The target is a DUF971 domain-containing protein from Dadabacteria bacterium.

Target sequence: MSVDIIKFELLNKNVLSILWSDSHLSYILTKDLRNSCPCATCRTAKKGFKKSLPILPSESYNIINSERVGKYALQFKWEDGHRTGIFSYVLLKKLCTCIECQN

Starting nanobody, numbered sequentially along the chain: QVQLQESGGGLVQPGGSLRLSCAASGSISSFARIGWYRQAPGKQRELVAAIVDNRITVYADSVKGRFTISRDNAKNTVYLQMNSLKPEDTAVYYCTARYHRGPPEYWGQGTQVTVSS

Predicted starting complex, target first:
Amino acid sequence: MSVDIIKFELLNKNVLSILWSDSHLSYILTKDLRNSCPCATCRTAKKGFKKSLPILPSESYNIINSERVGKYALQFKWEDGHRTGIFSYVLLKKLCTCIECQN
Amino acid sequence: QVQLQESGGGLVQPGGSLRLSCAASGSISSFARIGWYRQAPGKQRELVAAIVDNRITVYADSVKGRFTISRDNAKNTVYLQMNSLKPEDTAVYYCTARYHRGPPEYWGQGTQVTVSS
């Protein structure tokens, strides 16, 4: 158990911010978050497209609720009704664009 | 440490325009976020506009279409062009910035914007 989320919040509709227990601040685009949804339905949709992903309506990128899942993940409810993705802390860190997280 | 200095505030009539500037004492391209928050009397601070990871612009819904954030990396300066101003835009506007690591946030001293007929 190395790192936990101290605080997470939407900066606005398009950007999620996460403050980690090691004082790292992540910004994640909600579009990138939704496109990285790990649930079975989203993974199956991505496997069906070799070269392109479907264009989702804007409601698919708007988070209306978020909650912790244990001490290892977050779950989001999206405006289009999707809510089955469990985003591990490892996945969330990979979506952070800073150099440290990208390494 | 980074210092942020706002300028360009003032009194303007409804429908008018102002351009705020925020000069940083160092490079602005490495900030996780740099932009503008505002605080009206008796209200909580709220995001107005920001540049995230030196590439993504974000706006509060209340200013979208009227305000434009931009930057000049050579001058280490961020701008907020405010058009079609309304009385509800009256607030102290703060330039704020944050790295991905280190101190929580840097804040300027603030500049007053007053929109009144």

All structures and outcomes described here come from computation, not experiment.

## Mutant 1

The predicted outcome of R33Q+R98E is a large loss of binding. In the parent sequence, R33 in CDR1 packs against target L11 and Y27 and hydrogen-bonds to Y27, while R98 in CDR3 rests on target L25. The mutant has no reliable pose, so the loss cannot be traced to either edit.

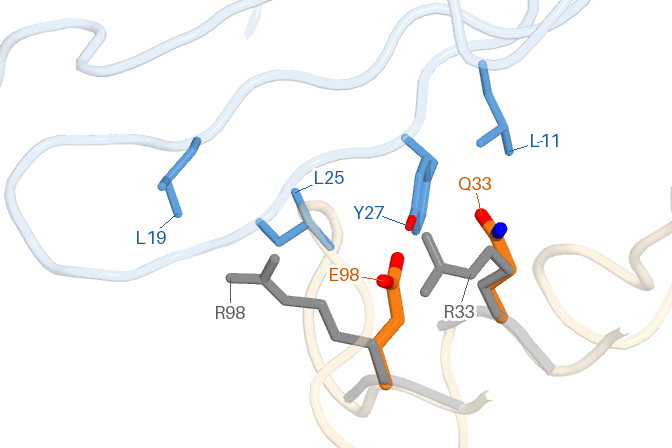
R33Q+R98E laid onto the parent's pose near target L11, L25 and Y27, with old side chains gray, new ones orange and target residues blue. Dashes in these pictures mark polar contacts in a single prediction; some don't hold up in repeat predictions, and the text doesn't count them.

## Mutant 2

With I56T+Y59T in CDR2, modelled binding is about equal to the parent's. Threonine 56 still meets target L29, but position 59 loses its backbone hydrogen bond to target N12, and framework D61 its salt bridge with target K13. These polar links seem dispensable. The parent is retained.

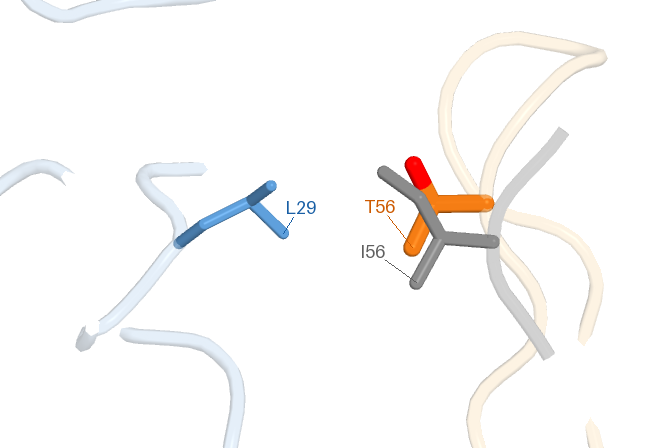
I56T beside target L29.

## Mutant 3

D53N+H100N enhances predicted affinity and becomes the parent sequence. In CDR2, N53 keeps the hydrogen bond to target T97 and adds packing on C98; a neutral amide may be easier to bury than aspartate. In CDR3, N100 gives up target C98 but stays hydrogen-bonded to the L25 backbone, while binder G102 gains a backbone bond with target S23.

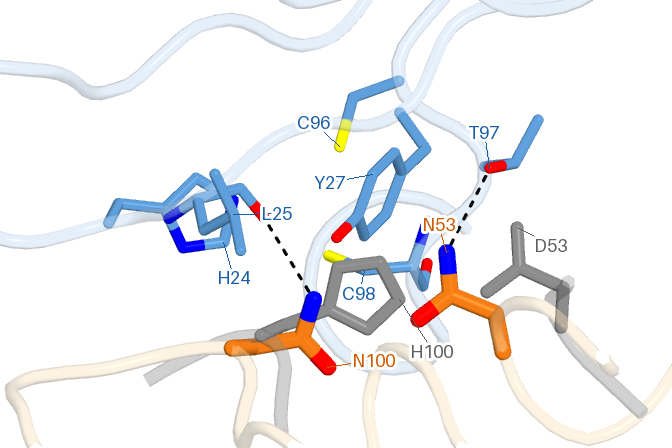
D53N+H100N near target L25, T97 and C98.

## Mutant 4

Introducing R101P+G102E into CDR3 is expected to lower binding. Proline touches target S23 but cannot replace arginine's salt bridges with target D22 and E100. E102 keeps the S23 backbone bond and reaches target L19, while binder N100 loses its backbone pairing with target L25. Swapping positive charge for negative near two acidic residues is a plausible cause.

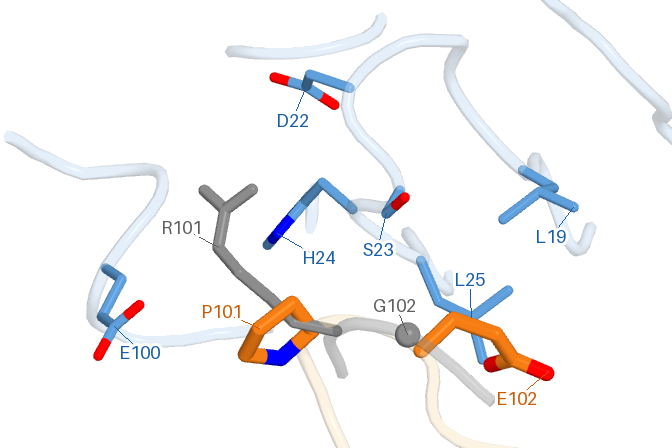
R101P+G102E near target L19, D22, S23 and E100.

## Mutant 5

The computed outcome of T57I+N100I is a gain in binding, and both edits are carried forward. CDR2 position 57 makes no lasting target contact before or after. I100 keeps the backbone pairing with target L25 and trades a further hydrogen bond for packing on C98. That nonpolar contact may explain the gain, though an indirect effect of I57 remains possible.

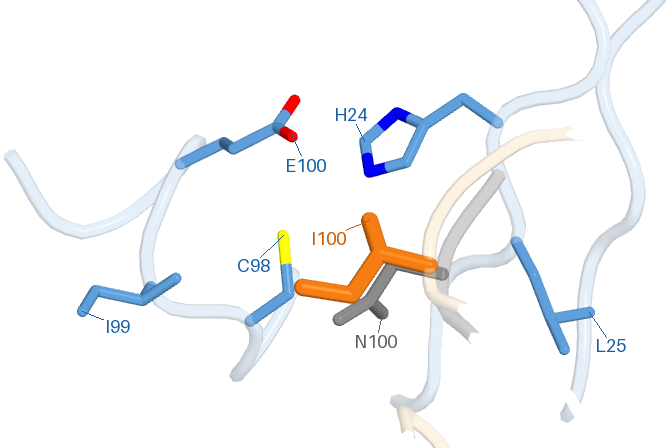
N100I near target L25 and C98.

## Mutant 6

With I100Q+P103T, binding is predicted to fall below the parent's. Q100 retains target L25 and C98 and adds H24, but CDR3 position 103 loses its slight contact with target S23, and binder R101 its salt bridge with target D22. Removing proline may loosen the loop.

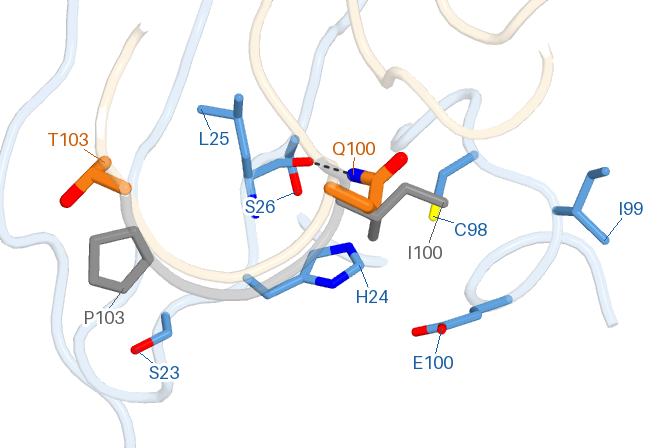
I100Q+P103T near target S23, H24, L25 and C98.

## Mutant 7

F31L+V58I enhances modelled affinity and becomes the parent sequence. Neither residue at CDR1 position 31 steadily touches the target. In CDR2, the longer I58 extends valine's packing on target L11 and N12 to V15, although binder Y59 loses its backbone bond to N12. Fuller coverage of this largely nonpolar patch may help, but the edits are not separated.

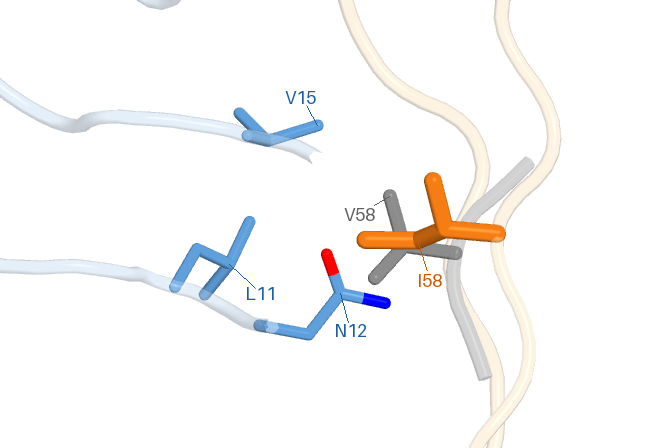
V58I beside target L11, N12 and V15.

## Mutant 8

Introducing R98G+I100F is predicted to lower binding sharply, and no dependable pose emerges. Glycine removes the side chain that lies on target L25, while phenylalanine puts a bulky ring where isoleucine meets target C98. Either could unsettle CDR3.

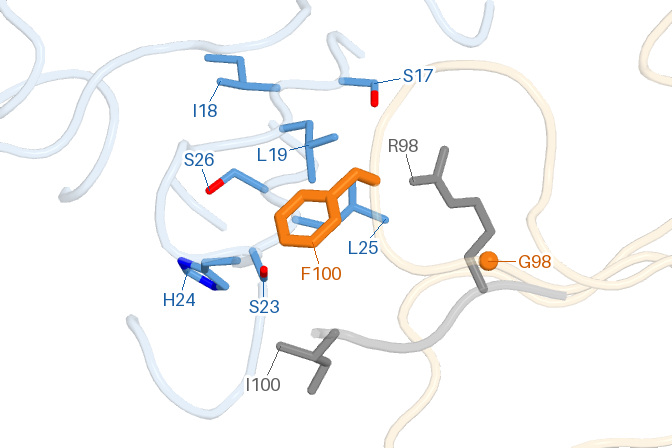
R98G+I100F laid onto the parent's pose near target S23, H24 and L25.

## Mutant 9

The expected outcome of R33M+I100P is a loss of binding. Methionine preserves packing on target L11 and Y27 but lacks arginine's hydrogen bond to Y27. Proline retains a backbone bond with target L25 but leaves C98. Each edit thus removes an interaction that may matter.

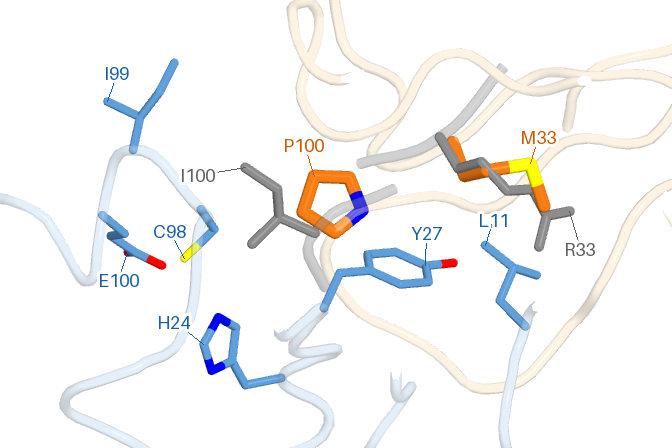
R33M+I100P near target L11, Y27 and C98.

## Mutant 10

With N53D+I100Y, computed binding is far weaker than the parent's. D53 hydrogen-bonds to target T97, as binder R55 now does, but stops packing on T97 and C98. Y100 keeps isoleucine's contacts. Meanwhile, binder A32 leaves target Y27, and R33 loses its L11 packing and Y27 hydrogen bond, suggesting that the added charge or bulk displaces CDR1.

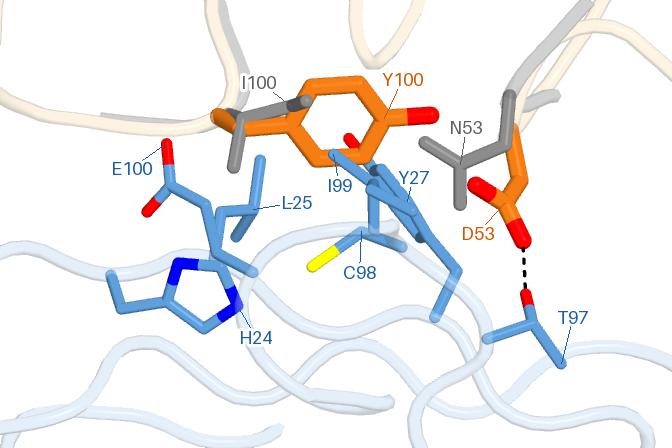
N53D+I100Y near target Y27, T97 and C98.

## Mutant 11

R98P+I100M greatly reduces predicted affinity. P98 still touches target L25, but M100 holds neither the L25 backbone nor C98. Binder R101 loses target D22 and H24, and A32 loses Y27. Proline's constrained backbone may reshape CDR3, though methionine could contribute.

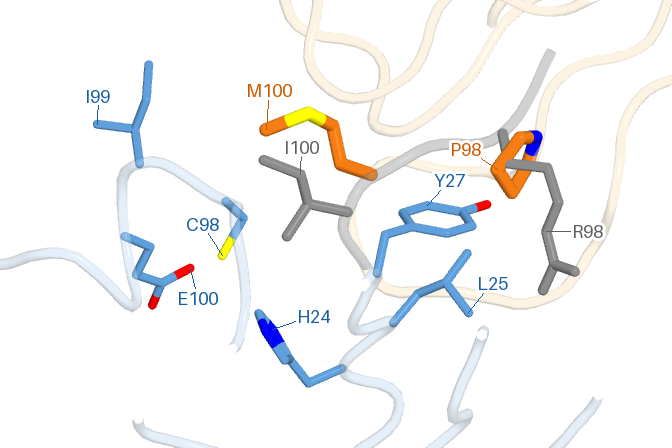
R98P+I100M near target H24, L25 and C98.

## Mutant 12

Introducing A32S+I58T is expected to lower binding. Serine in CDR1 packs on target Y27 as alanine does. T58 exchanges packing on target L11, N12 and V15 for hydrogen bonds to N12 and N14, and binder R33 loses its L11 contact and Y27 hydrogen bond. The new polar bonds apparently do not compensate.

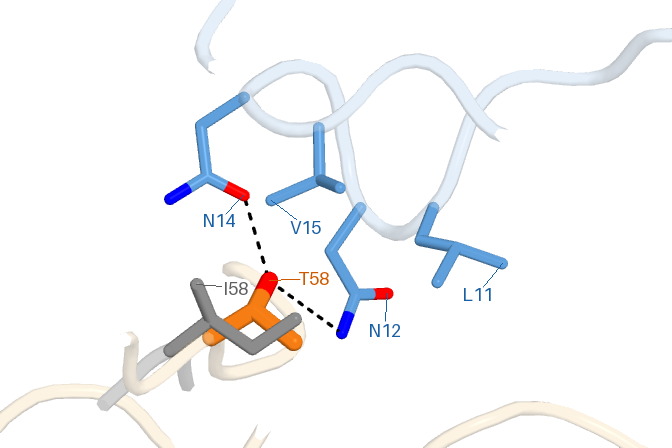
I58T near target L11, N12, N14 and V15.

## Mutant 13

The modelled outcome of I58A+R98K is no real change in binding, and the parent stays. Lysine, long and cationic like arginine, still packs on target L25. Alanine only grazes target L11, N12 and V15, but binder Y59 regains its N12 backbone bond, while G102 loses its bond with target S23. Bulk at position 58 therefore appears inessential, at least alongside K98.

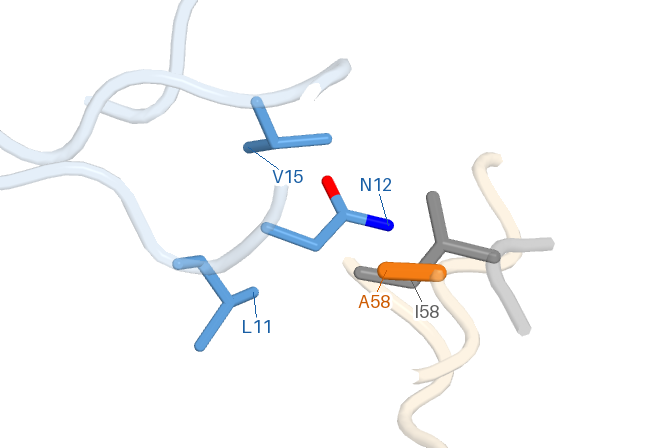
I58A beside target L11, N12 and V15.

## Mutant 14

With R55N+I56L in CDR2, predicted binding is far below the parent's. Position 55 loses a marginal contact with target T97, and L56 keeps target L29 but also leaves T97. Such modest contact changes do not explain so large a loss.

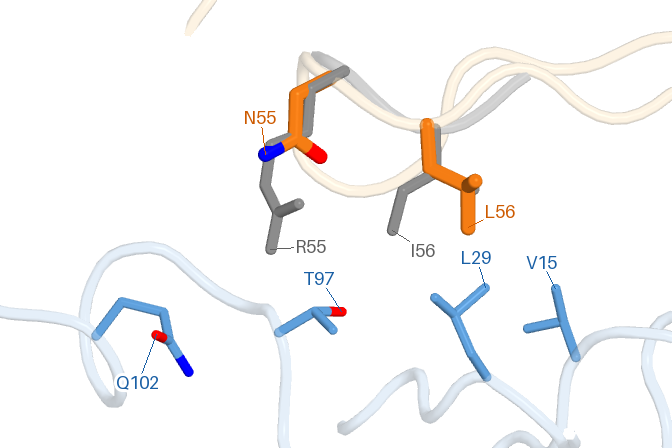
R55N+I56L near target L29 and T97.

## Mutant 15

I56N+I100R reduces computed affinity. N56 retains target L29 but not T97, while R100 keeps target L25 and C98 and adds H24. Binder N53 gains a hydrogen bond to the target Y27 backbone but stops packing on T97 and C98, and I58 leaves target N12. A looser fit of CDR2 may outweigh the additions.

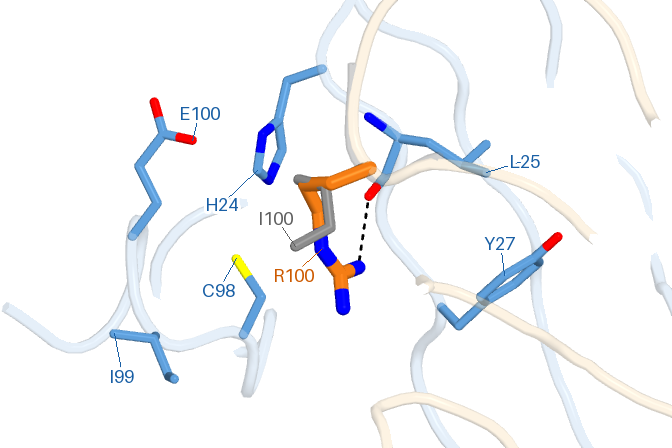
I100R near target H24, L25 and C98.

## Mutant 16

Introducing R33Q+I58T is predicted to lower binding. Glutamine keeps the hydrogen bond and packing with target Y27 but no longer reaches L11. T58 again swaps packing for hydrogen bonds to target N12 and N14, and binder I100 loses target C98. Both edits withdraw from target L11, which may account for the loss.

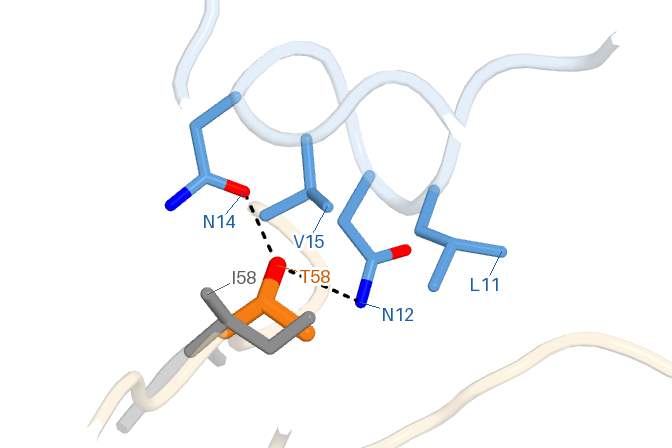
I58T near target L11, N12, N14 and V15.

## What the predictions favor

The best design is mutant 7, carrying F31L+D53N+T57I+V58I+H100I relative to the start. Its predicted binding is far better than the starting nanobody's, with moderate confidence in the modelled interface.

Final sequence: QVQLQESGGGLVQPGGSLRLSCAASGSISSLARIGWYRQAPGKQRELVAAIVNNRIIIYADSVKGRFTISRDNAKNTVYLQMNSLKPEDTAVYYCTARYIRGPPEYWGQGTQVTVSS

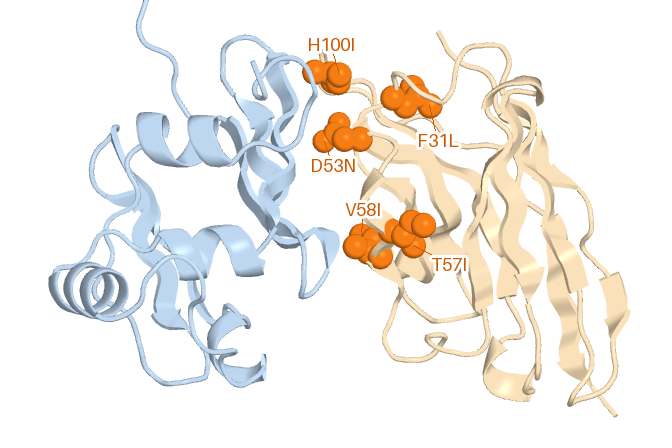
The final complex, with the target pale blue, the binder pale orange and side chains that differ from the start as orange spheres.

Because edits come in pairs, preferences at single positions are inferences. The predictions favor a CDR3 that pairs its backbone with target L25 and S23, with isoleucine at 100 against target C98 and arginine at 101 toward target D22 and E100. Position 98 suits a long, basic side chain over target L25, either arginine or lysine.

In CDR1, the favored residues are alanine at 32 against target Y27 and arginine at 33, spanning target L11 and Y27 with a hydrogen bond to the latter. In CDR2, they are neutral asparagine at 53 against target T97 and C98, arginine at 55, isoleucine or threonine at 56 against target L29, and a nonpolar residue at 58 facing target L11, N12 and V15.

The changes to avoid, each seen only in mutants with weaker predicted binding, are glutamate, glycine or proline at 98, aromatic rings at 100, replacement of R33 or R101, threonine at 58, and R55N+I56L.